User: The target is a plasmid stabilization protein from Sphingomonas.

Target sequence: MMLVFRREALEDLDSISVYVERMADRSVADGYDRRIRAKIATLVDFPNRGTDRPEFGDGVRSINFEGRYLILYRVADDRVLVTRVVAGAQDLSDLTP

Starting minibinder: MKRVRLAPGRWALIGSNGRRIWLVTPPEDDPDYPAENVRVIDADDDPAEFARALRRVERAARR

Co-folded model of the target and the binder:
Amino acid sequence: MMLVFRREALEDLDSISVYVERMADRSVADGYDRRIRAKIATLVDFPNRGTDRPEFGDGVRSINFEGRYLILYRVADDRVLVTRVVAGAQDLSDLTP
Amino acid sequence: MKRVRLAPGRWALIGSNGRRIWLVTPPEDDPDYPAENVRVIDADDDPAEFARALRRVERAARR
Repeated sequence: MMLVFRREALEDLDSISVYVERMADRSVADGYDRRIRAKIATLVDFPNRGTDRPEFGDGVRSINFEGRYLILYRVADDRVLVTRVVAGAQDLSDLTP
Repeated sequence: MKRVRLAPGRWALIGSNGRRIWLVTPPEDDPDYPAENVRVIDADDDPAEFARALRRVERAARR
């Protein structure tokens, strides 16, 4: 399986990093970025682990990152396509250390 | 993020805080196409590599 990112997903990751750095600090933001990317990388080995999310589109699945973000992705051919990384319900705007 | 074409099929995406460069290989030389071979260069992790990548980006942007 190959891990592929839509540009919007990379922009989402960038925005999360900027937000966490502002609300906490650079060290916390760098750790968050590494953990999110590590969680995404597990999809290569376990592409079907996520929850079906037909409300976001045909074939879309999600995994949860630390109760705060949903990583949206699709599986097609030999690829895991990460499409977005979005806030869960309320927690995106209130990062608590 | 700013996008700069370094070479055919190889692009740099510059993070909003200026400390991270994402090197990507979008199929068909289309930066809106899903990116493969994503590599992250962080100024704090490898300052020398970041400086080299940034100089490459600046040269490409002049073209």

Advisor: All structures and outcomes here are computed predictions rather than measurements, and real binding may differ.

User: How should N17Y rank against its parent, the starting design, in predicted binding?

Advisor: Below it, so the parent stays. The binder's loop residue Asn17 hydrogen-bonds to target Glu21. Tyrosine may be too bulky to preserve that bond, though the candidate cannot be placed reliably on the target.

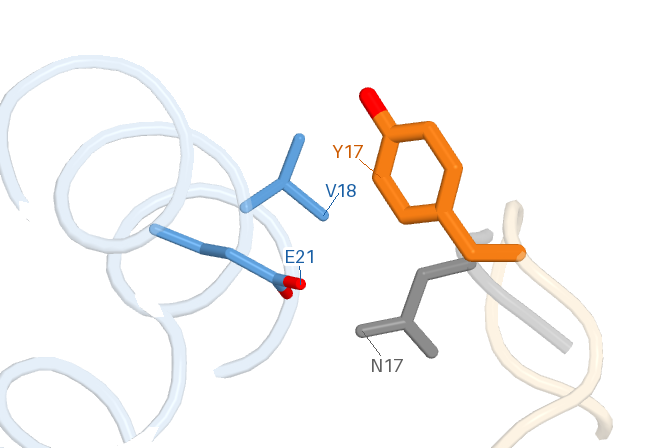
N17Y overlaid on the parent's pose near target Val18 and Glu21, with the old side chain gray, the new one orange and target residues blue. The close-ups each come from a single predicted structure, whose polar contacts are dashed; only those that persist from model to model count as bonds in the text.

User: Say we introduce R19H+R20H. Is a gain, a loss or no real change expected?

Advisor: A loss. Binder Arg19 forms a salt bridge with target Glu21, while binder Arg20 pairs with target Asp30 and hydrogen-bonds to Ser17. The new pose is uncertain, but shorter, mostly neutral histidines probably cannot replace those interactions.

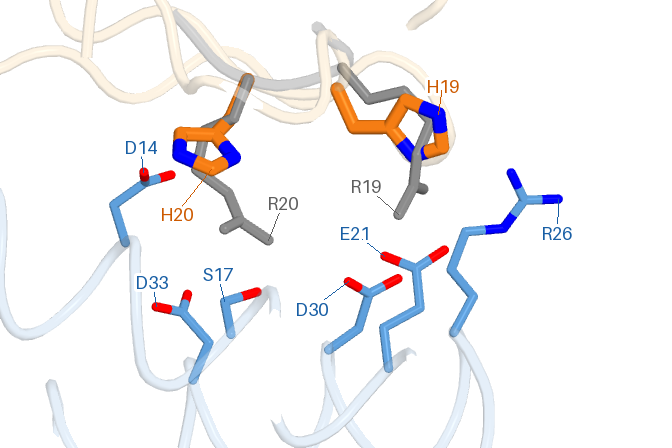
R19H+R20H overlaid on the parent's pose, with target Asp14, Ser17, Glu21, Arg26, Asp30 and Asp33.

User: Does W22Y make the modelled association less stable?

Advisor: Yes, it becomes less stable. Trp22, on the binder's third strand, rests against target Leu10, Leu13 and Arg37. Tyrosine's contacts are unresolved, but its smaller ring may cover that helical surface less well.

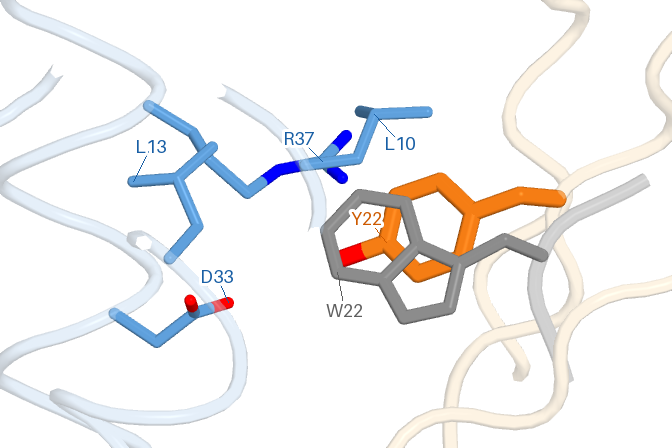
W22Y beside target Leu10, Leu13, Asp33 and Arg37.

User: Would the binder be expected to bind better or worse after W22I?

Advisor: Worse, apparently, and no dependable pose emerges. Isoleucine is hydrophobic, so the result suggests that the target's two leucines and Arg37 also need tryptophan's broad, flat ring.

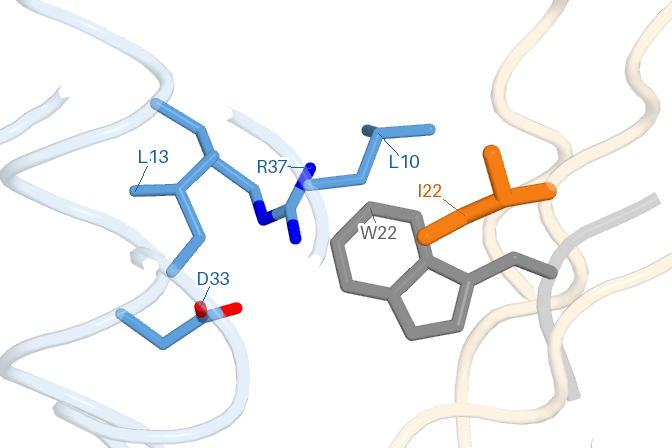
W22I beside target Leu10, Leu13, Asp33 and Arg37.

User: Compare P26I+D42E with the parent: which is predicted to bind more tightly?

Advisor: The candidate, which becomes the parent. In a binder loop, Pro26 has no steady contact, whereas Ile26 leans against target Arg7. On the fourth strand, Glu42 adds a salt bridge to target Arg34, plausibly through its longer reach, although it stays near the like-charged Asp30 and now approaches Asp33.

Elsewhere, binder Tyr33 gains a hydrogen bond to target Arg79, and binder Asp44 loses its packing against target Arg26. Neither edit can be credited alone.

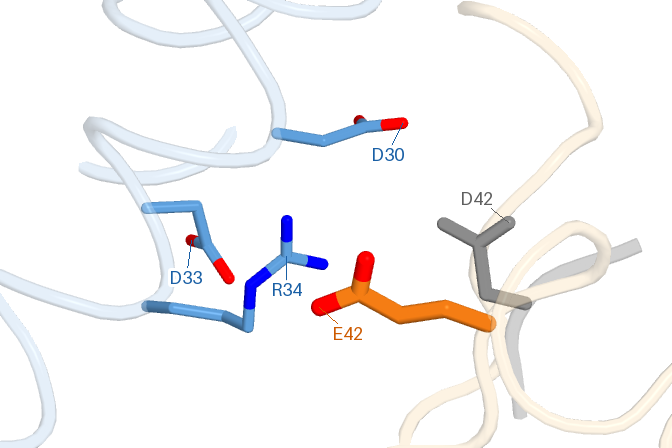
D42E beside target Asp30, Asp33 and Arg34.

User: What does V40D+D44W do to predicted binding?

Advisor: It weakens it greatly, leaving the pose uncertain. Binder Val40 lies against target Arg37, and binder Asp44 pairs with target Arg26. Putting a charge at a packing position, removing a salt bridge, or both could be responsible.

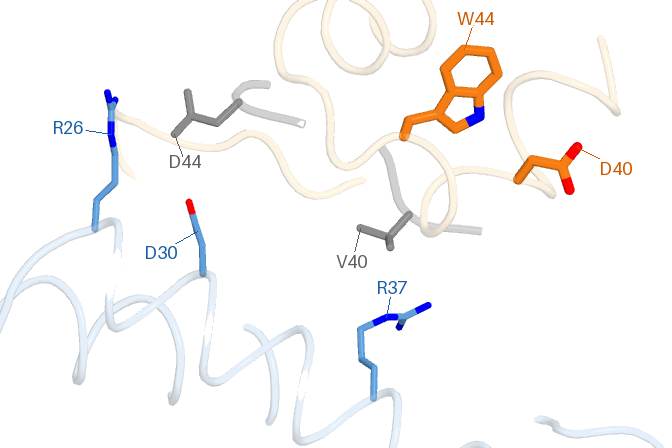
V40D+D44W overlaid on the parent's pose, with target Arg26, Asp30 and Arg37.

User: Where should A35G+E42Q rank against the parent?

Advisor: Far below it in the prediction, with no reliable placement. Binder Ala35 shares a backbone hydrogen bond with target Phe5, and glycine may loosen that loop. Glutamine also lacks the charge that pairs binder Glu42 with target Arg34. The two effects cannot be separated.

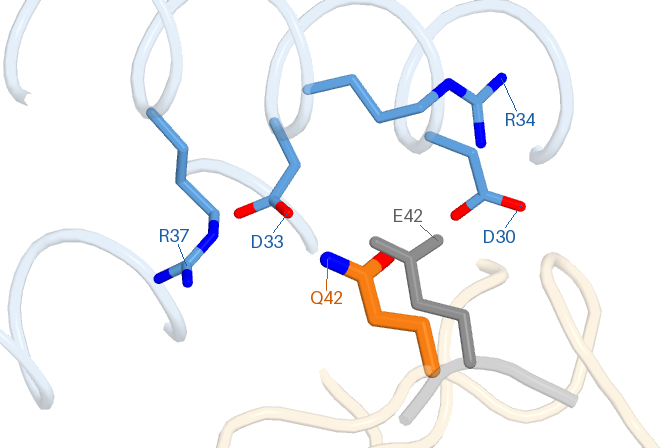
E42Q overlaid on the parent's pose, with target Asp30, Asp33, Arg34 and Arg37.

User: Suppose we make R20E. Gain, loss or no real change?

Advisor: A large predicted loss. In this parent, Arg20 on the third strand hydrogen-bonds to target Ser17 and forms salt bridges with Asp30 and Asp33. Glutamate's position is unclear, but those two acids would probably repel it.

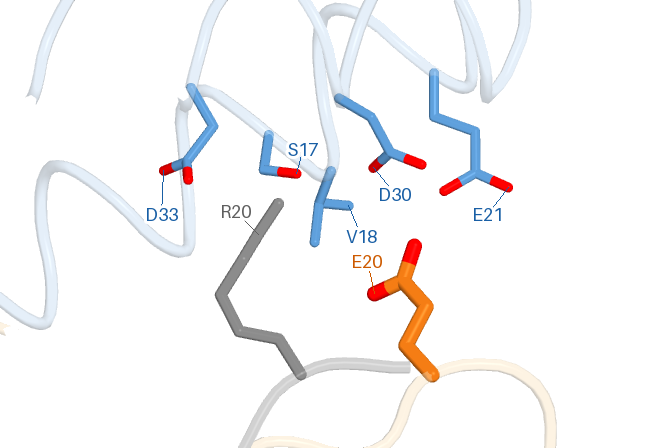
R20E overlaid on the parent's pose, with target Ser17, Val18, Glu21, Asp30 and Asp33.

User: Does A35E destabilize the modelled complex?

Advisor: Yes, greatly, and the candidate has no trustworthy pose. Binder Ala35 bonds to target Phe5 through the backbone, which requires a close approach. A longer, charged side chain may not fit there.

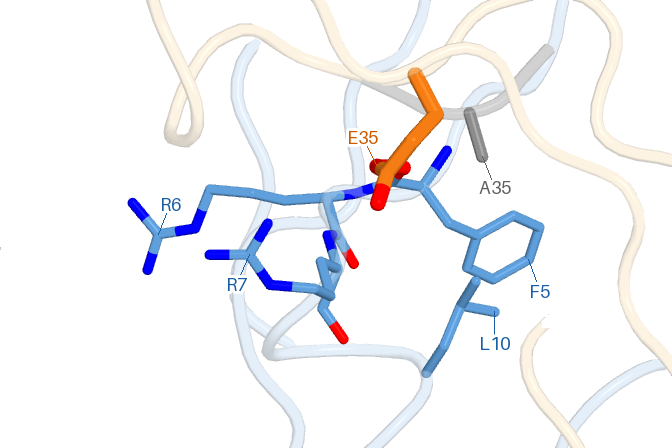
A35E beside target Phe5, Arg6, Arg7 and Leu10.

User: Is binding expected to be better or worse after R20Y+E42P?

Advisor: Much worse. Tyrosine cannot reproduce binder Arg20's salt bridges to target Asp30 and Asp33. Proline removes the charge facing target Arg34 and may distort the binder's strand. With the new contacts unknown, either edit could be to blame.

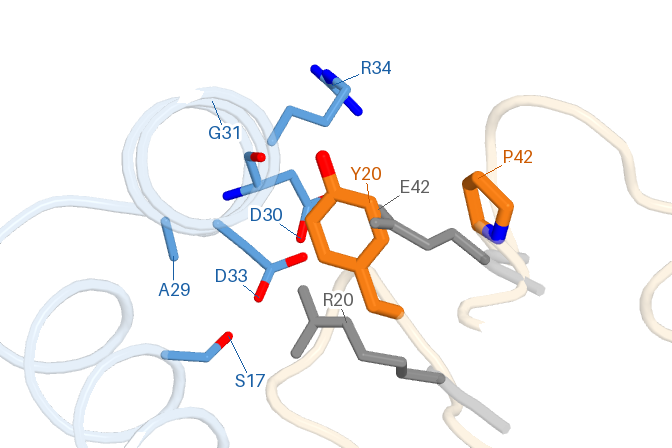
R20Y+E42P overlaid on the parent's pose, near target Ser17, Asp30, Asp33 and Arg34.

User: Between G15S and the parent, which has the tighter predicted binding?

Advisor: G15S, by a wide margin, and it becomes the parent. Both glycine and serine at this binder loop position only graze target Asp14, so the contacts do not explain the gain. Serine may steady the loop, whose Ser16 hydrogen-bonds to that aspartate.

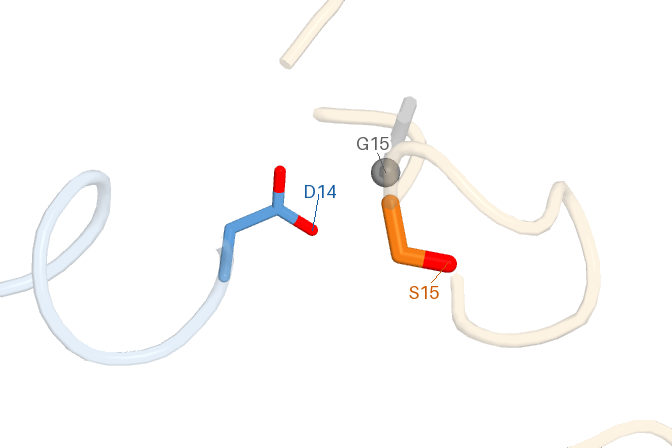
G15S beside target Asp14.

User: What is R19T+A61Y expected to do to binding?

Advisor: It is predicted to weaken it. Binder Thr19 keeps Arg19's packing against target Arg26 without the like charge, and adds a hydrogen bond to Asp30. Position 61, in the binder's helix, makes no lasting contact either way. Other contacts appear, but binder Glu36 loses a salt bridge to target Arg79. These mixed changes give no clear explanation.

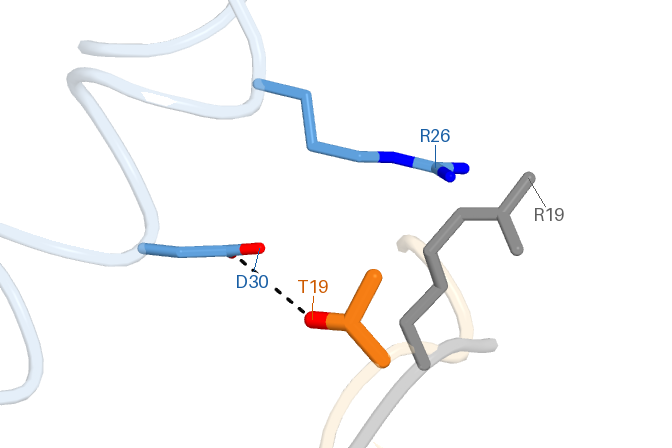
R19T beside target Arg26 and Asp30.

User: How does W22Y rank when made in the current parent?

Advisor: Far below it in predicted binding. Binder Trp22 sits against target Leu10, Leu13 and Arg37, whereas Tyr22 only brushes Leu13 and Asp33. This supports the idea that the site needs the larger ring.

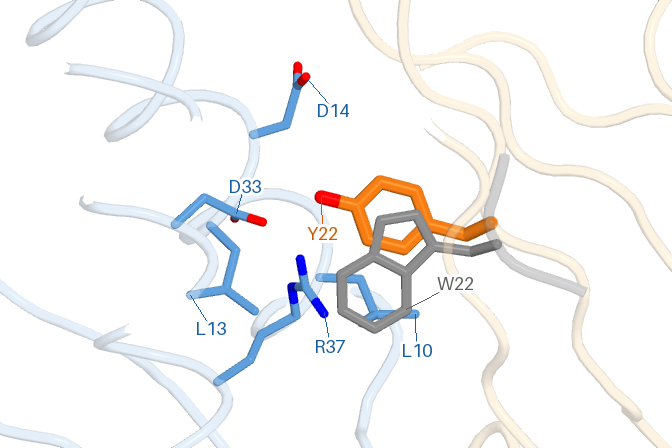
W22Y beside target Leu10, Leu13, Asp14, Asp33 and Arg37.

User: Say we put M1I into the binder. Gain, loss or little change?

Advisor: A large computed loss. Like Met1, binder Ile1 contacts target Leu10, Glu11 and Asp14, but the backbone hydrogen bond to Glu11 disappears. Binder Arg20 also comes near the like-charged target Arg37. Flexible methionine may seat the chain's end better than branched isoleucine.

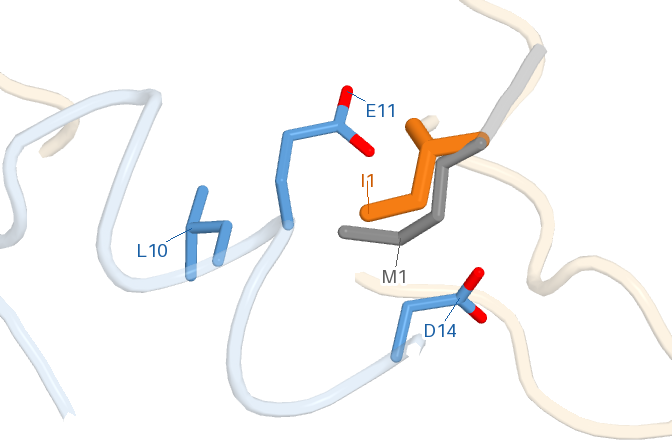
M1I beside target Leu10, Glu11 and Asp14.

User: Does A35S make the predicted association less stable?

Advisor: Yes. The backbone bond to target Phe5 survives, but binder Arg20 loses its hydrogen bond to target Ser17 and approaches target Arg37. Even a small polar addition here may shift how the binder sits.

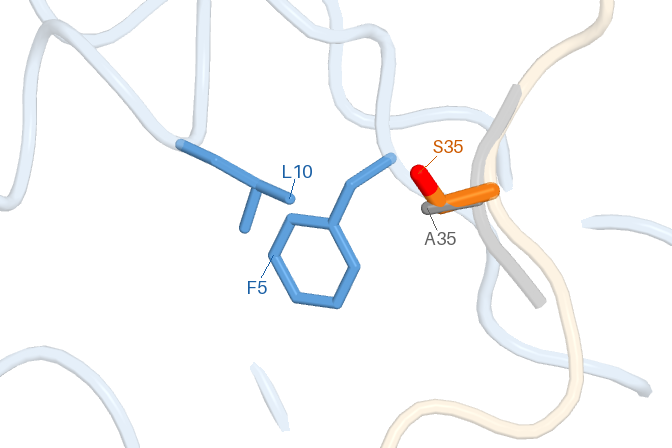
A35S beside target Phe5 and Leu10.

User: Would modelled binding be better or worse after R3P?

Advisor: Better, and this candidate becomes the parent. Arg3, on the binder's first strand, holds a positive charge near target Arg7. Proline only skims that residue, probably relieving repulsion, and binder Met1 gains a backbone hydrogen bond to it. The improvement comes despite the loss of binder Tyr33's bond to target Arg79 and of packing by binder Pro34 and Glu36 against target Val4.

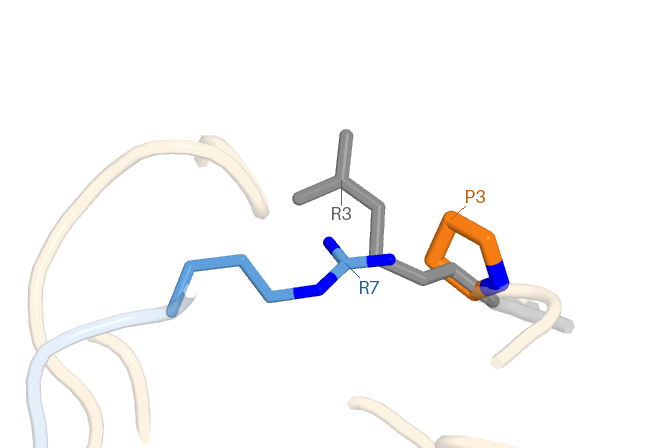
R3P beside target Arg7.

User: Compare S15A+R20L with the parent: which is expected to bind more tightly?

Advisor: The parent, by a large predicted margin, and the candidate's pose is unresolved. Leucine cannot supply binder Arg20's polar bonds to target Ser17, Asp30 and Asp33. Alanine removes a hydroxyl near target Asp14, which may also contribute.

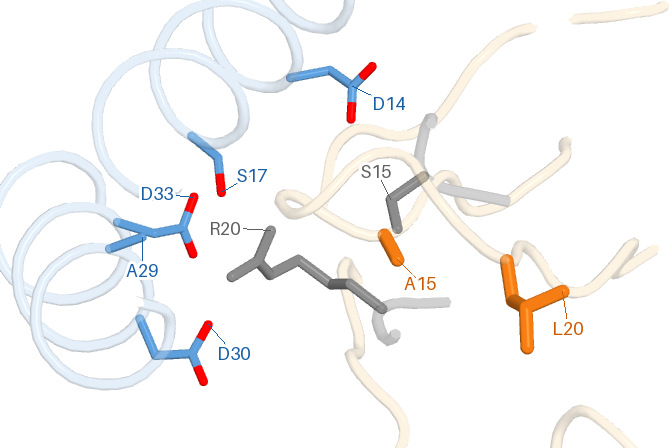
S15A+R20L overlaid on the parent's pose, near target Asp14, Ser17, Asp30 and Asp33.

User: What does S15K do to computed binding?

Advisor: It weakens it sharply, with no credible pose. Binder Ser15 has only marginal contact with target Asp14. Although lysine offers the opposite charge, its long side chain may crowd the loop.

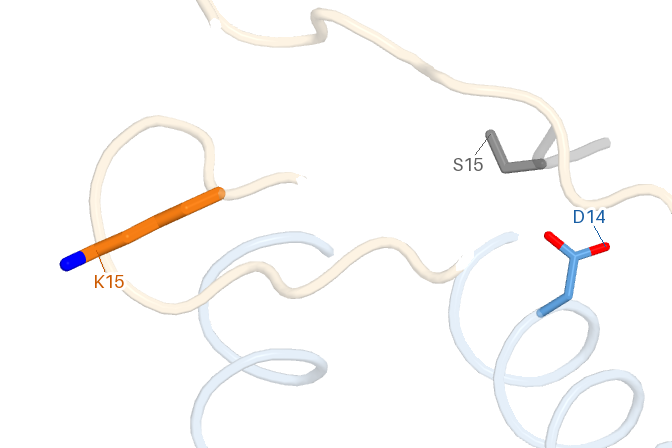
S15K overlaid on the parent's pose, with target Asp14.

User: How should N17D+E42N rank against the parent?

Advisor: Far below it, according to the prediction. Binder Asp17 replaces a hydrogen bond to target Glu21 with a like-charge encounter. Binder Asn42 hydrogen-bonds to target Asp30 but gives up salt bridges to Arg34 and Arg37. Binder Arg20 also leaves target Asp30 and Asp33 for Asp14. Either edit could drive the loss.

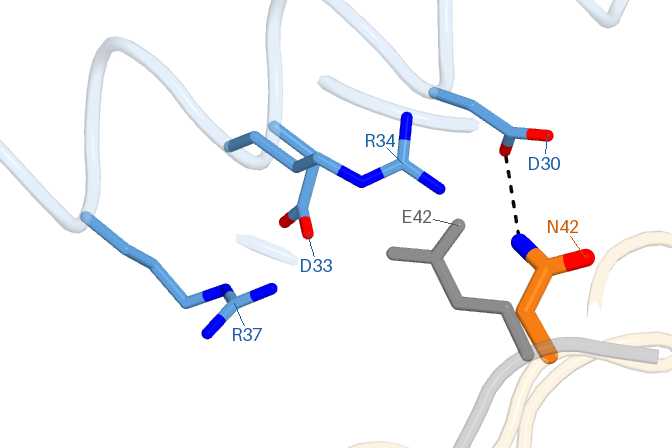
E42N beside target Asp30, Asp33, Arg34 and Arg37.

User: Which design is best overall?

Advisor: The one carrying R3P+G15S+P26I+D42E. It is predicted to bind far better than the start, with a confidently modelled interface.

Final sequence: MKPVRLAPGRWALISSNGRRIWLVTIPEDDPDYPAENVRVIEADDDPAEFARALRRVERAARR

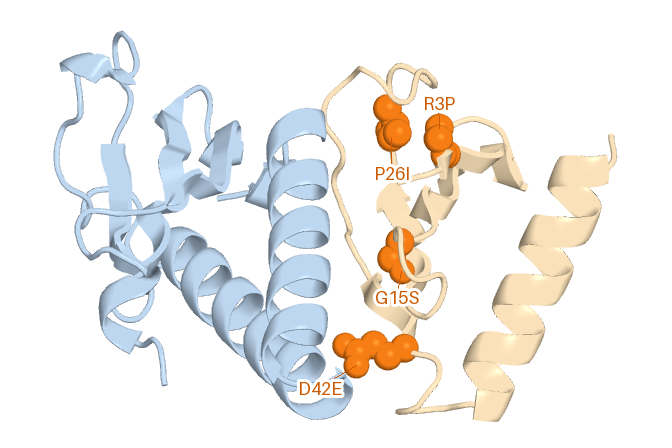
The whole final complex, with the target pale blue, the binder pale orange and side chains that differ from the start as orange spheres.

User: What does this target want from a binder?

Advisor: The predictions favor a broad aromatic ring, binder Trp22, against target Leu10, Leu13 and Arg37, and a long positive side chain, binder Arg20, reaching target Ser17, Asp30 and Asp33. In the binder's loops, they favor flexible Met1, small Ser15, neutral Asn17 facing target Glu21, and compact Ala35 where the backbone meets target Phe5. Near target Arg7, uncharged proline at binder position 3 does better than arginine.

Binder Ile26, Val40 beside target Arg37, and the acids Glu42 and Asp44 facing target arginines also appear suitable, though that evidence comes from paired edits.

The predictions disfavor shrinking the binder's Trp22, removing or reversing its charge at 20, branching at 1, and placing lysine at 15, tyrosine at 17 or larger, polar side chains at 35.